The target was a TetR family transcriptional regulator C-terminal domain-containing protein from Streptomyces erythrochromogenes.

Target sequence: MLDHTVELLQAGVARGELRPGTDCEAAGREILAVMDGLQIQWVLAPASVDMPARLRGFLDRLLRDLSPA

Starting antibody Fv, numbered sequentially along each chain: VH: EVKLVESGGGLVKPGGSLKLSCAASGFKAIYEFESWIRQTPEKRLEWVATIITFFSFIYYPDSVKGRFTISKDNARNTLYLQMSSLRSGDTALYYCTRKSPHPYERDVWGQGTTVTVSS VL: DVLMTQTPLSLPVSLGDQASISCRSSQSVLDYDGYDYLEWYLQKPGQSPKLLIYKASNRASGVPDRFSGSGSGTDFTLKISRVEAEDLGVYYCFQDLHTPYTFGSGTKLEIK

Predicted starting complex, target first:
Amino acid sequence: MLDHTVELLQAGVARGELRPGTDCEAAGREILAVMDGLQIQWVLAPASVDMPARLRGFLDRLLRDLSPA
Amino acid sequence: EVKLVESGGGLVKPGGSLKLSCAASGFKAIYEFESWIRQTPEKRLEWVATIITFFSFIYYPDSVKGRFTISKDNARNTLYLQMSSLRSGDTALYYCTRKSPHPYERDVWGQGTTVTVSS
Amino acid sequence: DVLMTQTPLSLPVSLGDQASISCRSSQSVLDYDGYDYLEWYLQKPGQSPKLLIYKASNRASGVPDRFSGSGSGTDFTLKISRVEAEDLGVYYCFQDLHTPYTFGSGTKLEIK
């Protein structure tokens, strides 16, 4: 899971969609940590977490922060 | 560019099963929403299933939950929809789609594959 | 479920006319990130739907600037400033904020 996530991020750097020098392992770990944390909350109380909306919002903010200037 | 080609549609009796495939070429975004969307004979568009790239996070509307299963084979770049307990209301043209929000919105649909549920 | 109500259901026009299509949602599609998760699609006969507008007002790649989207929250409008023959077909609005994601019933743009 982490390896595939990091590969996708690294490909984004190579295509110029993310800044050169992006720490893809750190970003990948943050993505998985958010998913895991939200999924635990969702399993415990499914109505309390809108998983698609929360994941989309997080990814969009993270990837904007990592986008080239 | 991205191309999506659906297959596996056909005629099936109520209660039956069918597996749809969607082969993709030419594209790999950082993250994607990969979906099945169907168009009924009345031309209504209905969302059926989504998987979010990175997470294998899968979700469905209640109308198909428990009967349909979306899955992805990353090695083959192929999206699947396993359908079971089919009803006449599942008759539709089934499209696969990819939405890639970053770096800019890209939205690709295949040509669709027809599923007919009839006695 | 979020109900997407489009008006009109049929819109006859002459080429060169301005056209305006309305979409109302039964719940707000504005997220706390400040974006409306509202899209417009055009489906020509025999074709799959094609994205025209995303996040209420952004034109998708390759979409002519005669198409514009506006509105926020629950009320949205698609305008075509000068209708061309290639614009004919069925227009759908779509929200993808609240599951289940839902489409409007469509507006057929056709020649008088």
């Amino acid at each position: 899971m982490l390896d595939h996530t990091v590969e996708l991020l690294q490909a984004g750097v190579a295509r110029g969609e993310l800044r050169p020098g992006t720490d893809c392992e750190a970003a990948g770990r943050e993505i998985l940590a958010v998913m895991d944390g939200l999924q635990i909350q969702w399993v415990l109380a499914p109505a309390s977490v809108d998983m698609p909306a929360r994941l989309r919002g997080f990814l969009d903010r993270l990837l904007r922060d990592l986008s080239p200037a | 560019e991205v191309k999506l080609v659906e297959s596996g549609g056909g005629l099936v009796k109520p209660g039956g099963s069918l597996k749809l495939s969607c082969a993709a070429s030419g594209f790999k975004a950082i993250y994607e929403f990969e979906s099945w969307i169907r168009q009924t004979p009345e031309k209504r568009l209905e969302w059926v299933a989504t998987i979010i790239t990175f997470f294998s996070f899968i979700y469905y509307p209640d109308s198909v939950k428990g009967r349909f299963t979306i899955s992805k084979d990353n090695a083959r770049n192929t999206l699947y929809l396993q359908m079971s307990s089919l009803r006449s209301g599942d008759t539709a043209l089934y499209y696969c789609t990819r939405k890639s929000p970053h770096p800019y919105e890209r939205d690709v649909w295949g040509q669709g594959t027809t599923v007919t549920v009839s006695s | 479920d979020v109900l997407m109500t489009q008006t009109p259901l049929s819109l006859p026009v002459s080429l060169g006319d301005q056209a305006s299509i309305s979409c109302r949602s039964s719940q707000s599609v504005l997220d706390y990130d400040g974006y409306d998760y509202l899209e417009w699609y055009l489906q020509k006969p025999g074709q799959s739907p094609k994205l025209l507008i995303y996040k209420a007002s952004n034109r998708a790649s390759g979409v002519p600037d005669r198409f514009s989207g506006s509105g926020s929250g629950t009320d949205f409008t698609l305008k075509i400033s000068r209708v061309e023959a290639e614009d004919l077909g069925v227009y759908y609005c779509f929200q993808d904020l609240h599951t289940p994601y839902t489409f409007g019933s469509g507006t057929k743009l056709e020649i008088k």

All structures and binding changes described here were predicted by a computational model, and none was measured.

The first candidate combined VH F54V and F55W with VL T99H. VH Phe54 and Phe55 had covered a largely hydrophobic target patch including Leu8, Ile31, Met35 and Leu59, while VL Thr99 had no steady partner. The candidate came out far behind the starting design in the prediction. The valine kept only Leu8 of its old partners, the tryptophan reached target Thr5, and the histidine hydrogen-bonded to target Asp50. The patch may have been poorly filled, but no single mutation could be blamed.

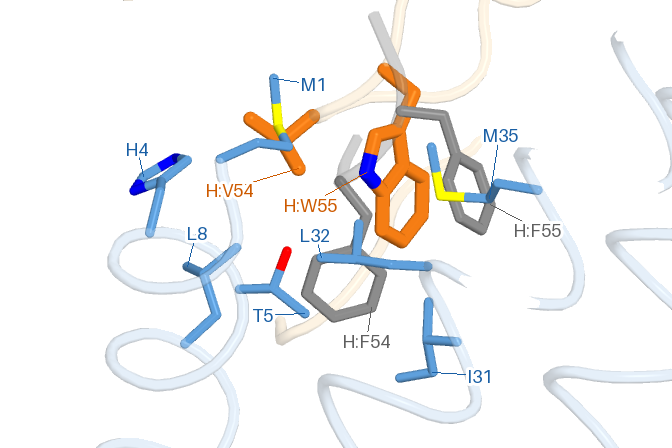
VH F54V and F55W near target Leu8, Ile31 and Met35, with old side chains gray, new ones orange and target residues blue. Throughout, dashed lines are the polar contacts of just the one model drawn; only those that persist from model to model count as bonds in the text.

With the starting design still the current lead, the next candidate carried VH I30K, Y59T and P103A. Ile30 had rested against target Gly12, Leu18 and Leu63, Tyr59 against Pro52, and Pro103 against Glu17. The set was expected to reduce affinity. Threonine kept its contact and alanine made none, while lysine formed a salt bridge with target Glu17 but sat near the positive Arg15, perhaps offsetting that attraction.

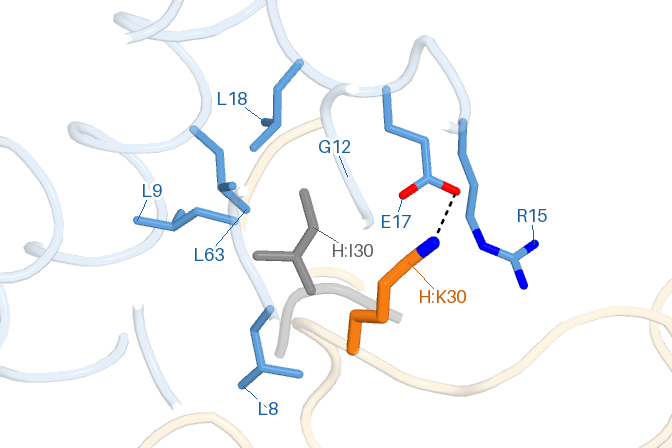
VH I30K among target Gly12, Arg15, Glu17 and Leu18.

VH F54W, F57M and H102F came next. Phe54 had lain on the hydrophobic patch and Phe57 on target Met35, Met51 and Pro52, while His102 had hydrogen-bonded to target Ser67. This candidate was expected to be a weaker binder. Tryptophan preserved the old packing, but methionine lost Pro52 and the bond to Ser67 disappeared, leaving the cause unresolved.

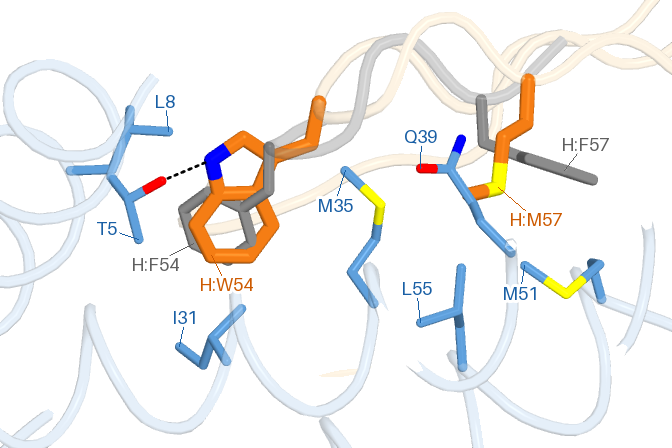
VH F54W and F57M with target Thr5, Ile31, Met35 and Met51.

VH F55V, on its own, removed a ring that had touched target Ile31, Met35, Leu55 and Leu59. Predicted affinity stayed about the same. Valine held only Met35, while VH Phe54 gained target Leu9, suggesting that the ring at 55 was dispensable.

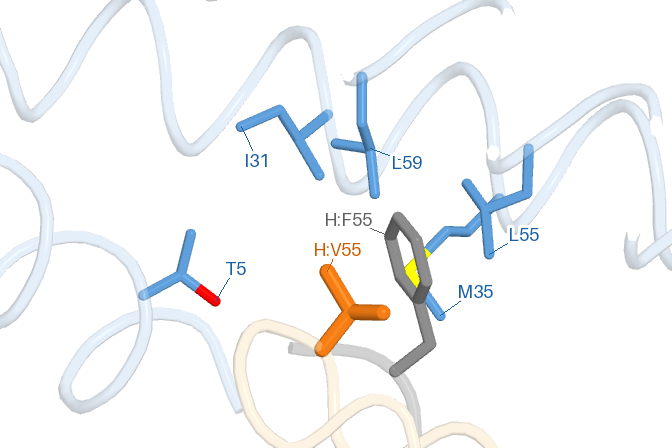
VH F55V facing target Ile31, Met35, Leu55 and Leu59.

VH H102I replaced the histidine that had met target Glu17, Leu63 and Ser67. In the prediction it came out behind the current lead. Isoleucine lay against target Leu63 and Arg64, but VH Ile30 and Phe54 both lost hydrophobic contacts. In this setting, those losses and the missing hydrogen bond probably outweighed the new packing.

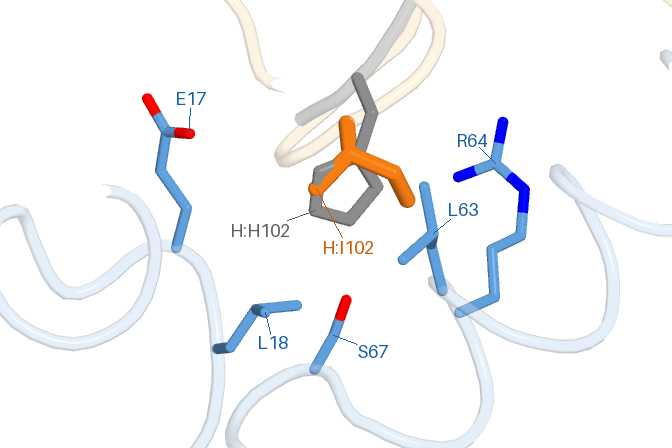
VH H102I beside target Glu17, Leu63, Arg64 and Ser67.

Another candidate joined VH F33Y, F57W and P103E, at positions that had touched target Arg56, the Met51 region and Glu17, respectively. A weaker binder was expected. Tyrosine stayed on Arg56, tryptophan touched only target Leu55, and glutamate found no partner, possibly because Glu17 carries the same charge.

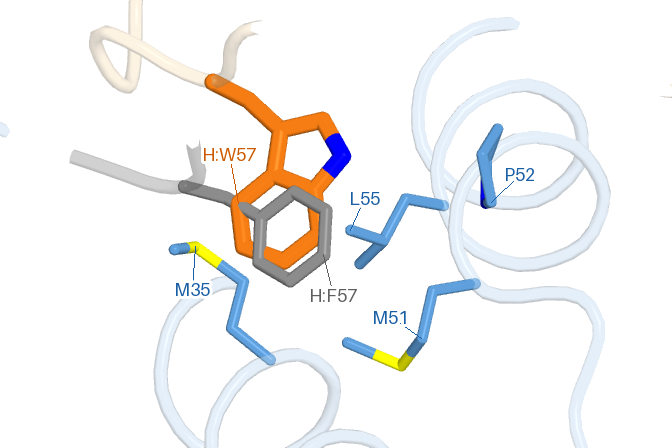
VH F57W near target Met35, Met51, Pro52 and Leu55.

VL T99F put a ring where threonine had made no lasting contact. The mutation was expected to reduce affinity. Phenylalanine reached target Trp42, but VH Phe57 lost target Pro52, so the added bulk may have disturbed neighboring packing.

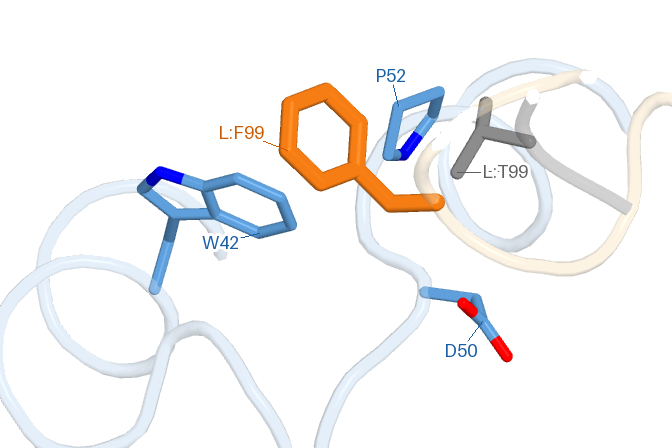
VL T99F with target Trp42, Asp50 and Pro52.

VH I30S exchanged the side chain on target Gly12, Leu18 and Leu63 for a small polar one. It came out roughly level in the prediction. Serine hydrogen-bonded to target Arg15, which, with new packing elsewhere, may have balanced the lost contacts.

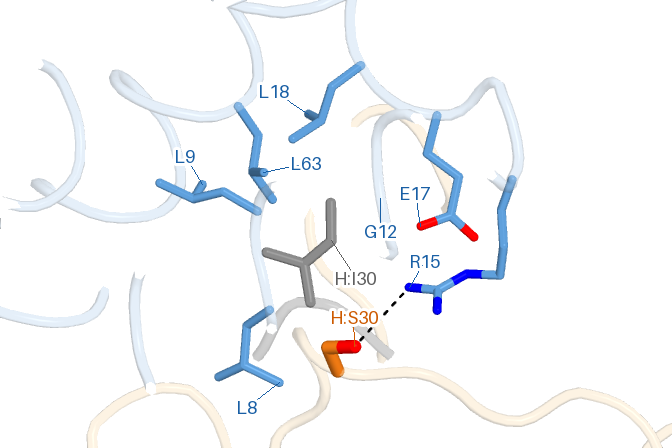
VH I30S among target Gly12, Arg15, Leu18 and Leu63.

VH F55L returned to the ring lying on target Ile31, Met35, Leu55 and Leu59. Little change in affinity was expected. Leucine retained just Met35 and Leu55, again implying that a smaller aliphatic residue sufficed.

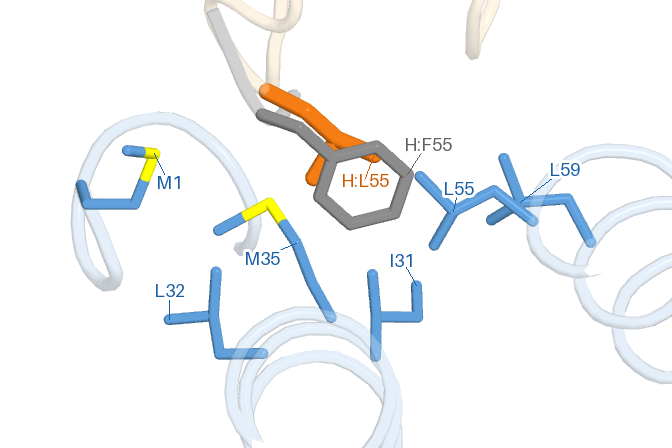
VH F55L facing target Ile31, Met35, Leu55 and Leu59.

VL T99M gave the unengaged threonine's place to a longer, flexible side chain. This candidate came out behind in the prediction. Methionine found no steady partner either, and VH Phe55 lost target Ile31 and Leu59, hinting at another indirect cost of bulk here.

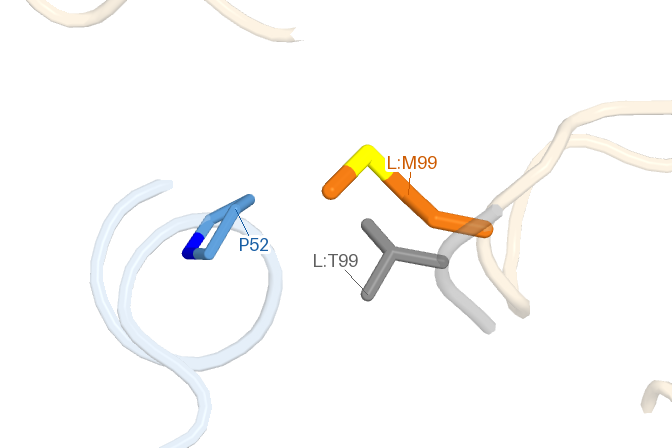
VL T99M near target Pro52.

VH F57M, now alone, replaced the ring against target Met35, Met51 and Pro52. Affinity was expected to hold steady, and the starting design remained the current lead. Methionine settled on target Met51, Pro52 and Leu55, apparently an adequate hydrophobic substitute.

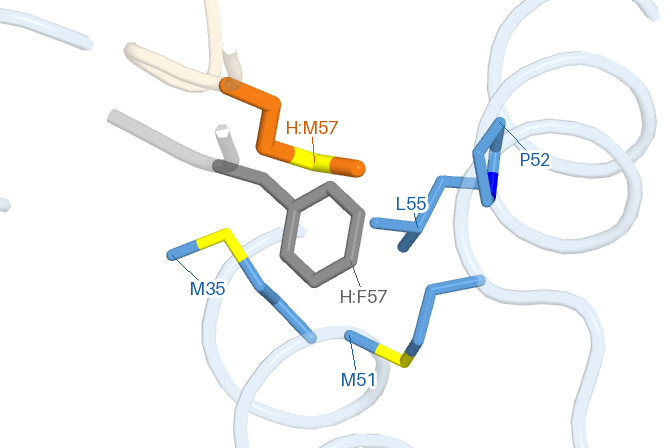
VH F57M beside target Met35, Met51, Pro52 and Leu55.

VH F54L and F55V then arrived with VL Y32D. Both phenylalanines had occupied the hydrophobic patch, while the tyrosine had only grazed target Arg54 and Arg61. The combination was expected to enhance affinity and became the current lead. VH Leu54 fitted against target Leu8, Leu9 and Leu63 and made a backbone hydrogen bond to Thr5. VH Val55 touched target Met35, and the aspartate had no steady partner.

Elsewhere, VH Ala29 and Ile30 gained backbone hydrogen bonds to target Glu17, although VH Tyr31 lost contacts. The smaller side chains may have let the loops settle better against the helices. Since F55V alone had been neutral, the gain presumably needed at least one of its companions.

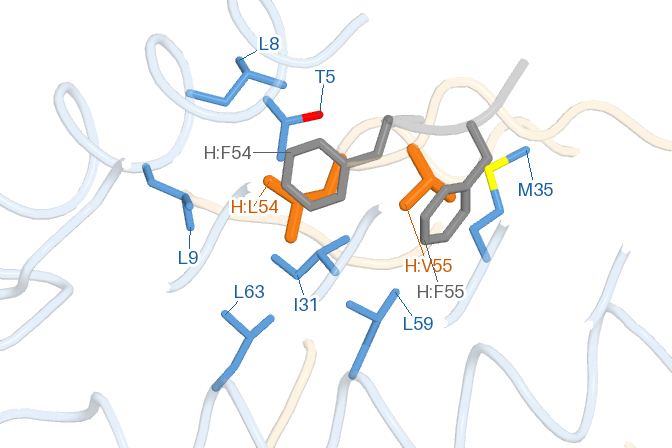
VH F54L and F55V with target Thr5, Leu8, Leu9, Met35 and Leu63.

On that background, VL V29L altered a residue with no regular target contact. The prediction was essentially unchanged. Leucine likewise stayed off the target and was not carried forward.

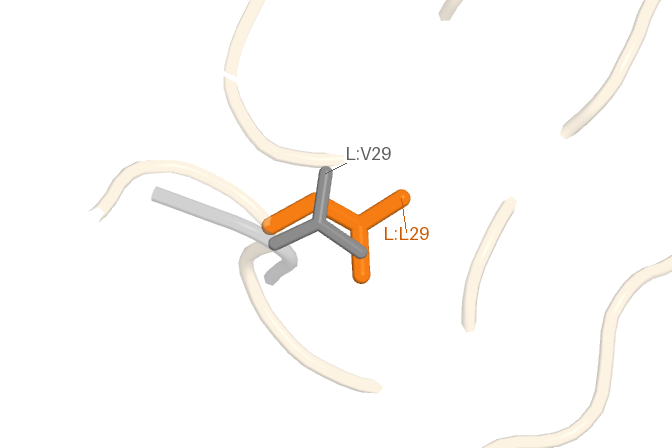
VL V29L, with no target residue close enough to draw.

VH F57P, Y59L and Y104F followed. Phe57 had covered target Met35, Met51, Pro52 and Leu55, Tyr59 had touched Pro52, and Tyr104 had hydrogen-bonded to target Asp60. The candidate was expected to be a much weaker binder. Proline kept only Met51, leucine stayed on Pro52, and phenylalanine, lacking the hydroxyl, lost Asp60. The antibody also shifted and gave up its backbone bonds to target Glu17. Either proline's rigidity or the missing hydroxyl could have contributed.

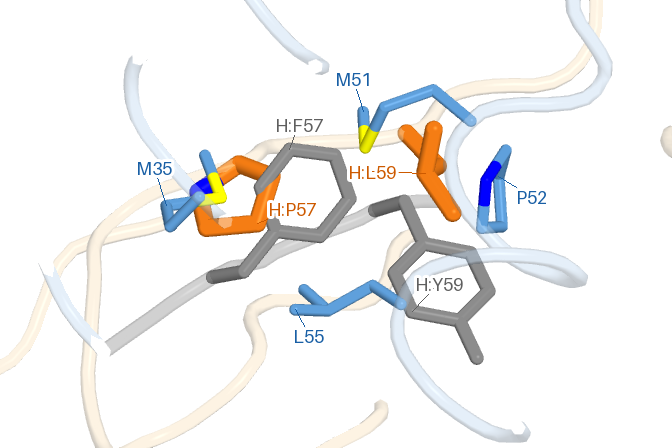
VH F57P and Y59L near target Met35, Met51, Pro52 and Leu55.

VH H102I was tried again, now in a current lead whose histidine merely brushed target Asp60 and Arg64. It came out ahead in the prediction and was kept. Isoleucine lay along target Leu63, Arg64 and Ser67. Unlike before, the histidine had no hydrogen bond to surrender, which may explain why the same mutation had the opposite effect.

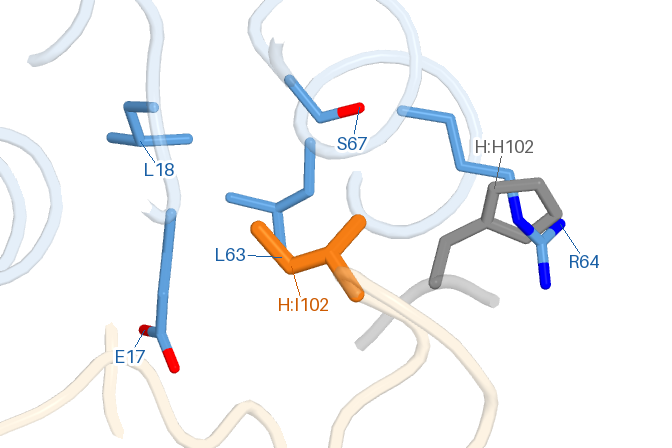
VH H102I near target Leu63, Arg64 and Ser67, with the old binder laid onto the new pose.

The next candidate grouped VH F33Y, S56G and F57N. Phe33 had leaned on target Arg56, Ser56 had grazed His4, and Phe57 had covered the Met51 region. No clear change in affinity was expected, so the current lead stood. Tyrosine kept Arg56, glycine touched nothing, and asparagine held only target Leu55. A new salt bridge from VL Asp32 to target Arg54 may have offset the reduced packing.

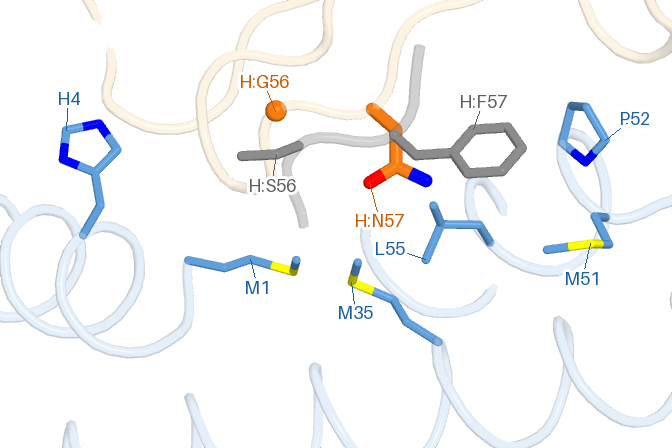
VH S56G and F57N with target His4, Met51, Pro52 and Leu55.

VH I30V shortened a side chain that had touched target Leu8, Leu9, Gly12, Leu18 and Leu63. The result was expected to be a stronger binder and became the current lead. Valine gave up Leu8 and Leu63 but added packing against target Glu17 while preserving the backbone bond to it. A snugger fit was plausible, though the contacts did not clearly explain the gain.

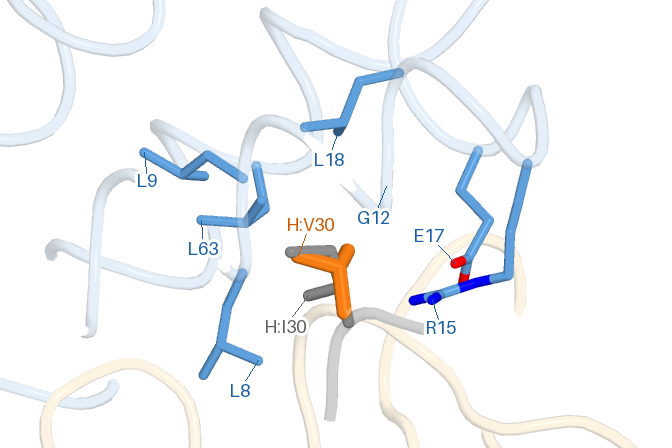
VH I30V among target Leu9, Gly12, Glu17 and Leu18.

That candidate was the best overall, coming out far ahead of the starting design in the prediction, with a confidently modelled interface. It carried VH I30V, F54L, F55V and H102I, plus VL Y32D.

Its sequence: VH: EVKLVESGGGLVKPGGSLKLSCAASGFKAVYEFESWIRQTPEKRLEWVATIITLVSFIYYPDSVKGRFTISKDNARNTLYLQMSSLRSGDTALYYCTRKSPIPYERDVWGQGTTVTVSS VL: DVLMTQTPLSLPVSLGDQASISCRSSQSVLDDDGYDYLEWYLQKPGQSPKLLIYKASNRASGVPDRFSGSGSGTDFTLKISRVEAEDLGVYYCFQDLHTPYTFGSGTKLEIK

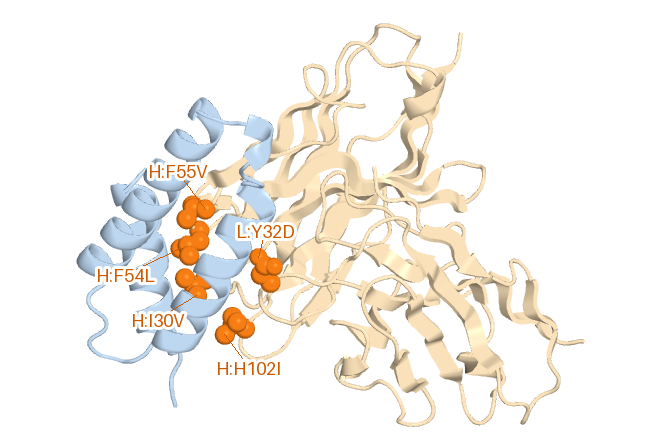
The whole final complex, with the target pale blue, the binder pale orange and side chains that differ from the start as orange spheres.

For this target, the predictions favored modest aliphatic side chains against the helices: leucine at VH 54 on target Leu8, Leu9 and Leu63, and valine at VH 30 by target Gly12 and Leu18, each supported by a backbone hydrogen bond. Valine sufficed at VH 55, and phenylalanine or methionine suited VH 57. Isoleucine at VH 102 helped only once the surrounding interface had changed. Around this core, the best model kept polar partners for the target's charges, with VH Tyr31 on Asp60, VL Asp31 on Arg54 and VL Asp96 on Arg56, although these were never varied.

The predictions argued against enlarging VL Thr99. With less certainty, because the mutations came in groups, they also disfavored lysine at VH 30, valine or tryptophan at VH 54, proline or tryptophan at VH 57, replacing VH Pro103 and removing the hydroxyl of VH Tyr104.